# A nanobody against a winged helix-turn-helix protein

The target was a winged helix-turn-helix domain-containing protein from Gammaproteobacteria, possibly just one domain of it. The site combined its N-terminal tail, a short loop, a stretch of strands and the start of a helix. All structures and binding outcomes described here came from computation, and none was measured.

Target: MKQRFHPEMSAVTIDMLMHALSEPVRLNILLILDKRGLTACADVYAALGIGKTNASHHFRILRENGLIRATMIGRDLHTQIRHQELEAKFPGLVGMVLGAWREERAPEAGA

Starting nanobody: QVQLVESGGGLVQAGGSLRLSCAASGSISSLDIIGWYRQAPGKQRELVAVINDEGDTVYADSVEGRSTISSDNAKNTVYLQLSSLKPEDTAVYYCNAIEYSTSYSDDAEEYWGQGTQVTVSS

Numbering runs sequentially along each chain, without an antibody scheme. A script chose the replacements, all in the nanobody's binding loops (CDRs). Each round was built on and compared with the working design, the best up to then.

## The target's strands and neighbouring helix

Round 1 made two replacements: V to I at position 50 and Y to V at position 100. V50 had packed against target I73, while Y100 lay against target R69 and T71 and hydrogen-bonded to T71. The variant was dropped, with far worse predicted binding. No reliable pose emerged. Valine lacks tyrosine's reach and hydroxyl, a plausible cost.

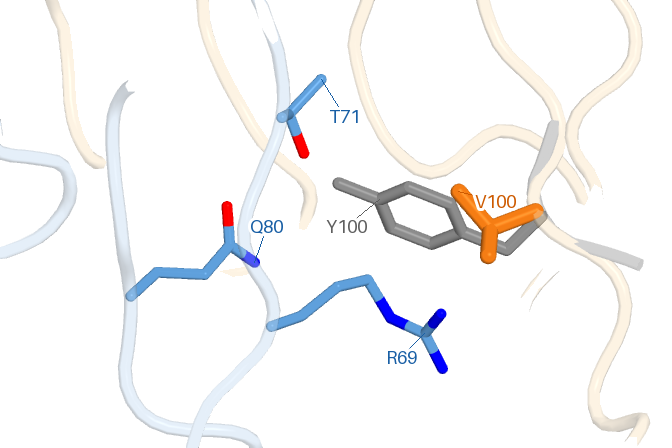
Y to V at position 100, overlaid on the earlier pose near target R69, T71 and Q80, with the old side chain gray, the new orange and the target blue. Throughout, dashed lines are the polar contacts of just the one model drawn; the text goes by what most predictions agree on, which may be fewer bonds.

Round 2 combined I to Y at position 33, which had touched target T71 and I73, with Y to D at position 100. This binder was predicted to underperform the working design badly. Its placement was uncertain. A ring at 33 may have crowded the strand, and aspartate could hardly reproduce aromatic packing.

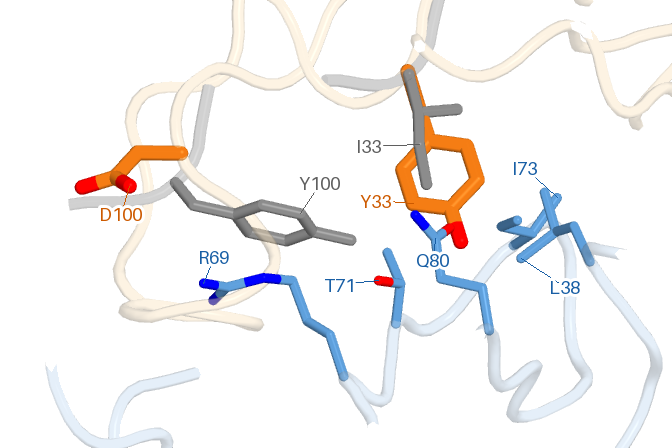
I to Y at position 33 and Y to D at position 100, overlaid on the earlier pose near target R69, T71 and I73.

Round 3 paired E to D at position 54 with Y to G at position 100. E54 had packed against target H83 and Q84 and hydrogen-bonded to their backbone. The binder was expected to engage the target far less tightly. It found no dependable pose, perhaps because both replacements removed contact surface.

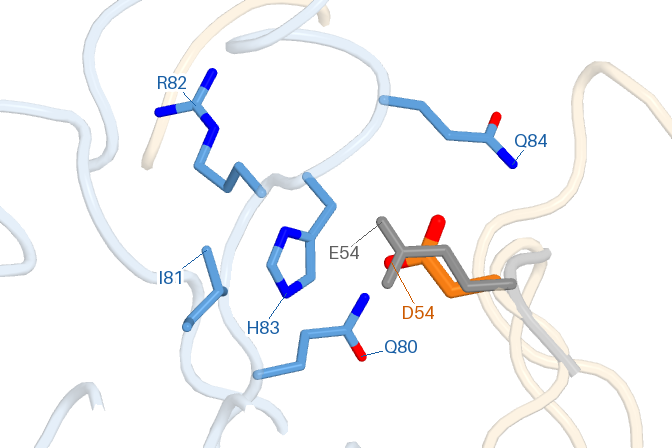
E to D at position 54, overlaid on the earlier pose near target H83 and Q84.

Round 4 brought T to Y at position 57 and S to P at position 101, residues that had only grazed target L38 and E8, respectively. A large impairment was predicted, and the pose was unresolved. Such faint contacts did not explain this, though proline might have distorted CDR3.

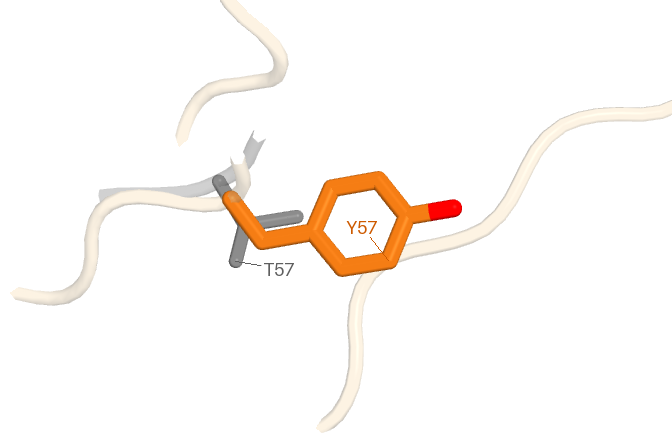
T to Y at position 57, overlaid on the earlier pose, with no target residue close enough to draw.

Round 5 introduced D to S at position 53 and A to E at position 108. The backbone of D53 had hydrogen-bonded to target Q84, and A108 had no steady contact. The pair far outperformed the working design in prediction and was carried forward. E108 hydrogen-bonded to target T71 and Y100 to target Q80, while S53 only brushed Q84 and E54 lost its bonds to the target backbone. Extra anchoring on the strands may have outweighed those losses.

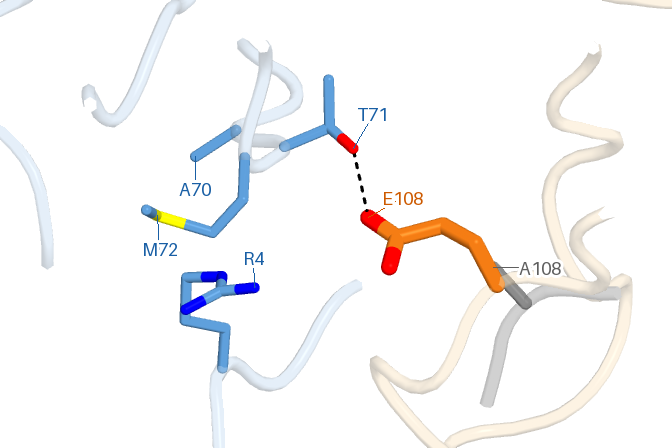
A to E at position 108, near target A70, T71 and M72.

## CDR3 and the target's tail

Round 6 tried I to V at position 33, Y to F at position 100 and Y to H at position 104. I33 had packed against target I73 and Y104 against target F5 and P7, while Y100 touched target R69 and T71 and bonded to Q80. Predicted binding was far worse, so the variant was discarded. No trustworthy pose appeared. Phenylalanine's missing hydroxyl was one possible cause among three changes.

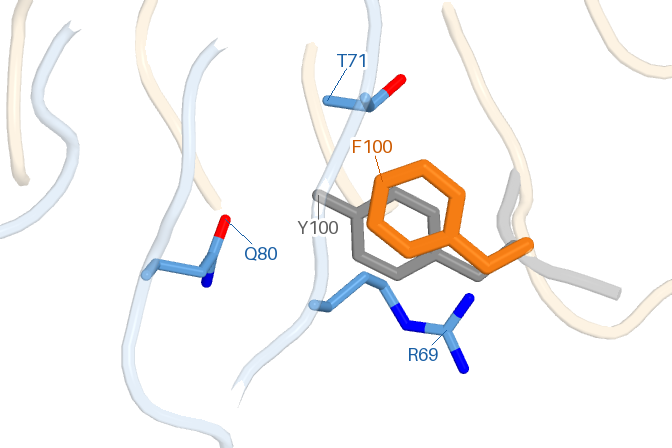
Y to F at position 100, overlaid on the earlier pose near target R69, T71 and Q80.

Round 7 used S to T at position 103, whose backbone had hydrogen-bonded to target E8, and Y to V at position 104, the ring against target F5 and P7. This binder fell far below the working design in prediction. Both new residues merely skimmed the tail, the pose shifted, and target T71 lost Y100 and E108 while gaining I33. Two β-branched residues may have reshaped the loop.

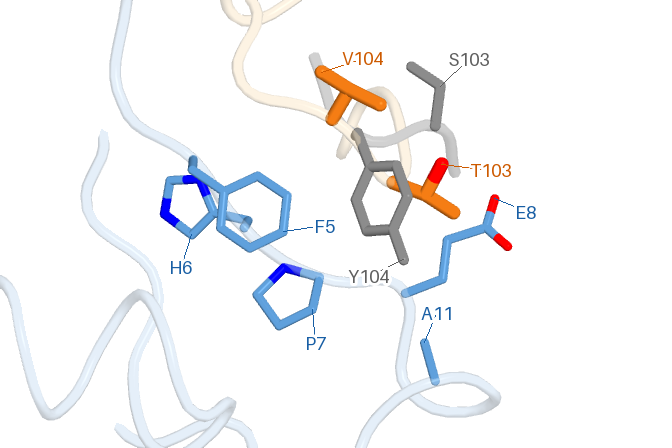
S to T at position 103 and Y to V at position 104, near target F5, P7 and E8.

Round 8 combined N to D at position 52, E to D at position 54 and S to A at position 103. N52 had lightly touched target L38 and Q80, E54 rested on target H83 and Q84, and S103 bonded to target E8. Modelled engagement was far weaker, with no credible pose. Clustering aspartates beside binder D56 may have strained CDR2.

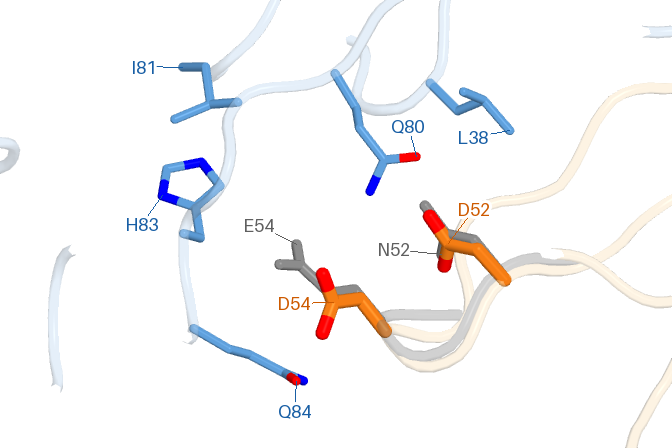
N to D at position 52 and E to D at position 54, overlaid on the earlier pose near target Q80, H83 and Q84.

Round 9 made I to L at position 33, D to G at position 56 and Y to R at position 104. I33 and Y104 had packed against target I73 and the tail, respectively. D56 had lain against target G37 and L38, bonding to the L38 backbone. A severe impairment was predicted. L33 touched target T71 and I73 and R104 touched target F5, but G56 made only faint contact. The pose moved, and Y100 and E108 lost their hydrogen bonds, possibly because D56 had held the binder in register.

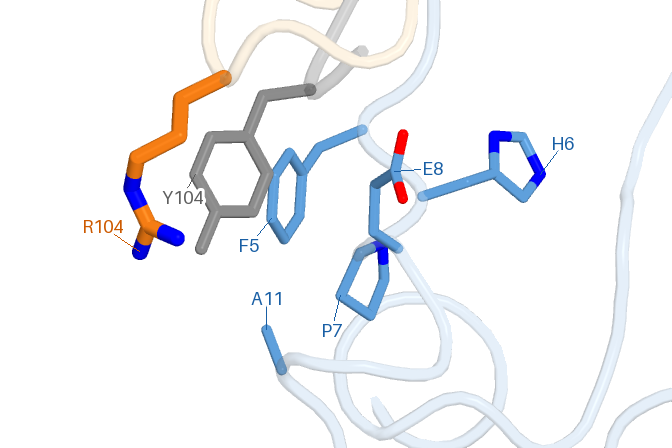
Y to R at position 104, near target F5, P7 and E8.

## The target's L38 patch and tail

Round 10 paired V to T at position 58, which had packed against target L38 and H78, with S to K at position 103, the partner of target E8. The set ranked far below the working design in prediction and gave no reliable pose. Threonine resembles valine in shape, but its hydroxyl may have suited this patch poorly.

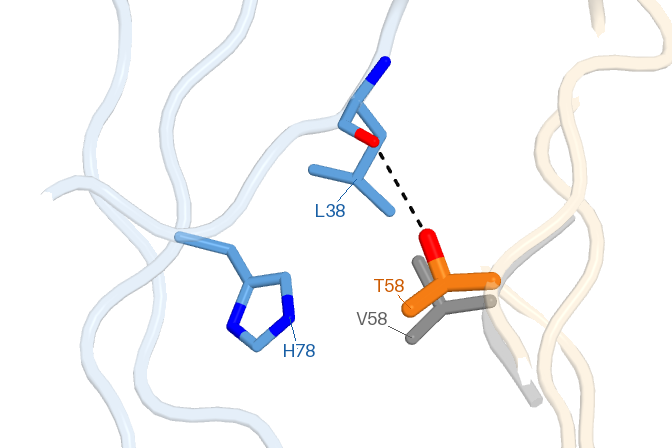
V to T at position 58, near target L38 and H78.

Round 11 brought S to Y at position 103, again beside target E8, and D to E at position 106. D106 had packed against target Q3 and R4 and bonded to the R4 backbone. The variant was set aside, with worse predicted binding. Yet Y103 made a backbone hydrogen bond with target H6, and E106 kept its backbone bond to R4 and added a salt bridge there. These attractive contacts did not explain the decline.

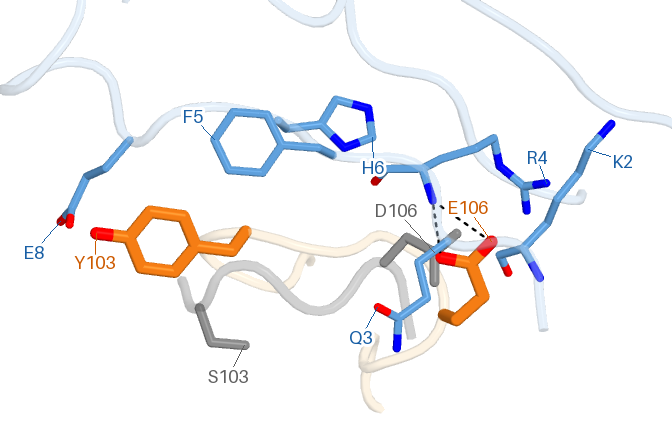
S to Y at position 103 and D to E at position 106, with the old binder overlaid on the new pose near target R4, H6 and E8.

Round 12 tried I to K at position 98 and T to S at position 102. I98 had grazed target T71 and M72, and T102 target E8. This binder was predicted to underperform by a wide margin and could not be placed with confidence. Partly burying a charge at 98 may have been costly.

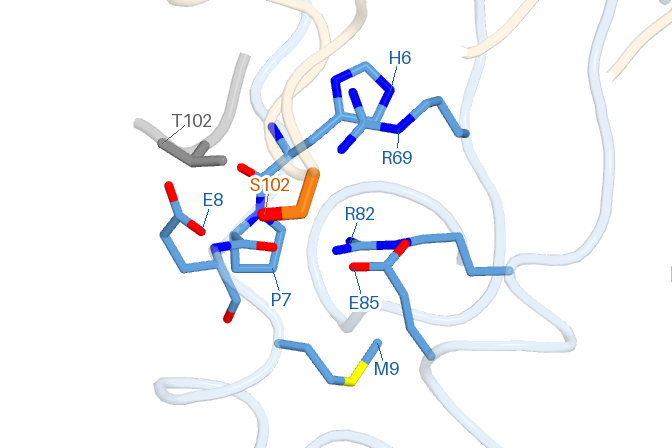
T to S at position 102, overlaid on the earlier pose near target P7, E8 and M9.

## CDR2 and CDR3 across the site

Round 13 used N to Q at position 52, lightly touching target L38 and Q80, and D to N at position 106, beside target Q3 and R4. The binder was expected to engage far less tightly, and its pose was uncertain. Glutamine may have been too long for the space at 52.

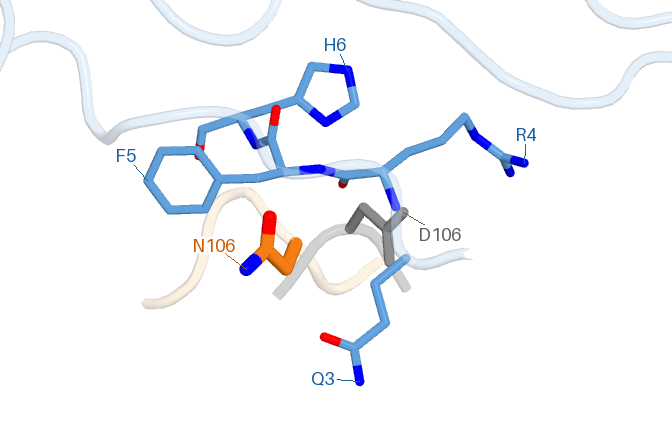
D to N at position 106, overlaid on the earlier pose near target Q3 and R4.

Round 14 repeated N to Q at position 52, adding E to N at position 54 and S to N at position 103, which had contacted the target's helix and E8, respectively. A large impairment was predicted, with no settled pose. Recurring Q52 was a suspect, though never tested alone.

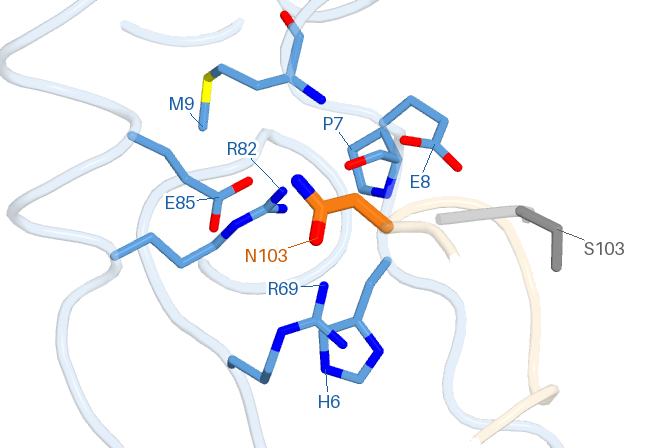
S to N at position 103, overlaid on the earlier pose near target H6, P7 and E8.

Round 15 combined E to L at position 54, T to S at position 102 and D to S at position 106. These had contacted target H83 and Q84, E8, and Q3 and R4, respectively. The set outperformed the working design in prediction and replaced it. L54 kept the helix packing, S102 settled against target E8, and S106 only brushed target K2. I33 gained packing on target T71 as Y100 lost it, and Y104 left target F5. Leucine may have covered the helix without the cost of burying a charge. The tolerance of S102 also pointed toward K98 as round 12's problem.

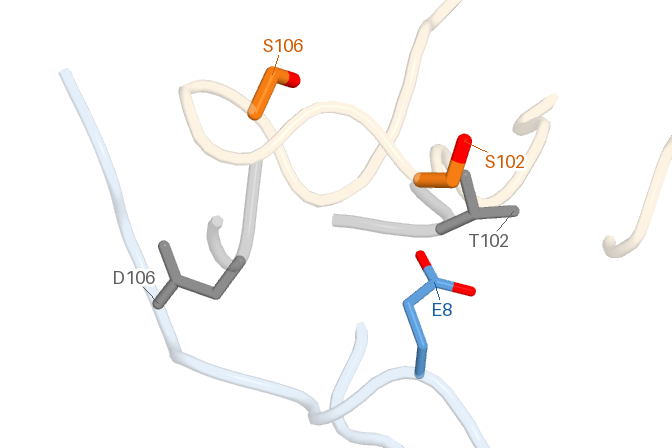
T to S at position 102 and D to S at position 106, with the old binder overlaid on the new pose near target E8.

Round 16 introduced S to I at position 101, which had no steady contact, and Y to R at position 104, now just grazing target K2. The variant was kept, with better predicted binding. I101 still had no steady partner and R104 skimmed target M1 and K2, but binder D107 gained a salt bridge to K2, packing on target H6 and a bond to its backbone. The benefit was probably indirect, through loop shape, and R104's effect may have depended on context, given round 9.

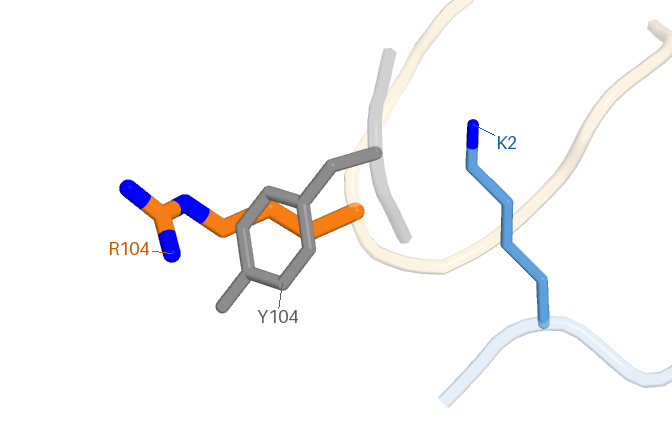
Y to R at position 104, near target K2.

Round 17 made V to K at position 58, which had packed against target L38 and H78, and R to Y at position 104, faintly touching target M1 and K2. This binder was predicted to underperform the working design greatly. K58 packed against and hydrogen-bonded to H78, but both it and D56 lost their packing on L38. Y104 grazed K2. Since earlier working designs had tolerated Y104, uncovering L38 seemed the likelier cause.

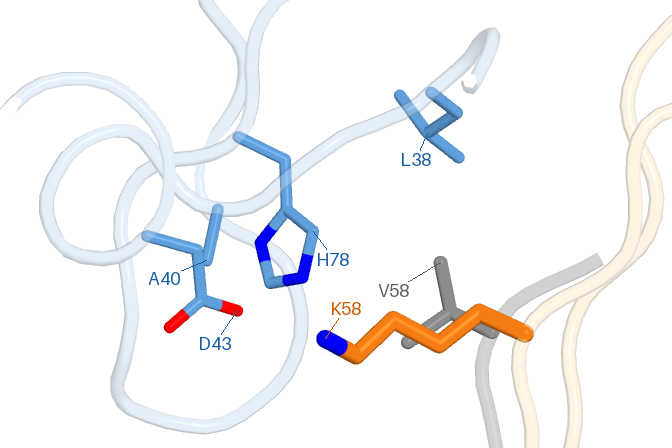
V to K at position 58, near target L38 and H78.

## What the target wants

The best design came from round 16 and carried S53, L54, I101, S102, R104, S106 and E108. It had a confidently modelled interface and far better predicted binding than the start.

Final nanobody: QVQLVESGGGLVQAGGSLRLSCAASGSISSLDIIGWYRQAPGKQRELVAVINSLGDTVYADSVEGRSTISSDNAKNTVYLQLSSLKPEDTAVYYCNAIEYISSRSSDEEEYWGQGTQVTVSS

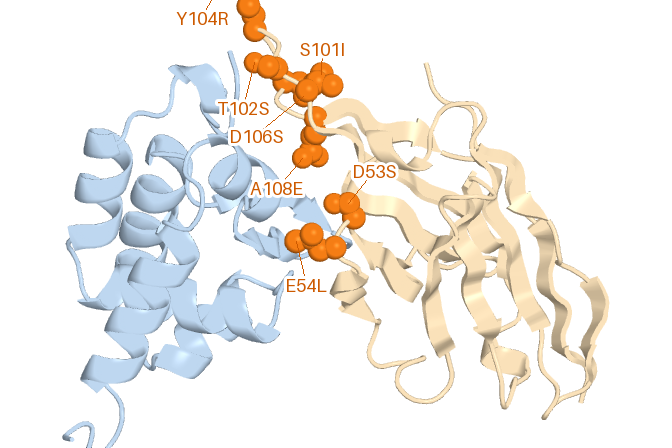
The final complex, target pale blue and binder pale orange, with side chains that differ from the start as orange spheres.

The predictions favored aliphatic binder residues over the target's strands: I33, L47 and V50 around target I73, and I98 on target T71. Binder Y100 offered a ring for target R69 and T71 and hydrogen bonds to T71 and Q80. Framework Y37 and Q44, never varied, bonded to target G74 and R75.

In CDR2, they favored compact polar N52 and S53 for target Q80 and Q84, leucine at 54 against the helix, D56 for the target's L38 backbone, and nonpolar V58 over L38 and H78. Along the target's tail, they favored small S102 at E8, S103 with its backbone bonded to K2, and acidic D107 at K2 and H6. Binder E108 arrived with the largest predicted gain but had no steady contact in the final model.

The predictions argued against replacing binder Y100, N52 or S103, removing D56's side chain, or placing polar residues at 58 or lysine at 98. Replacements always came in groups, so these preferences remained inferences.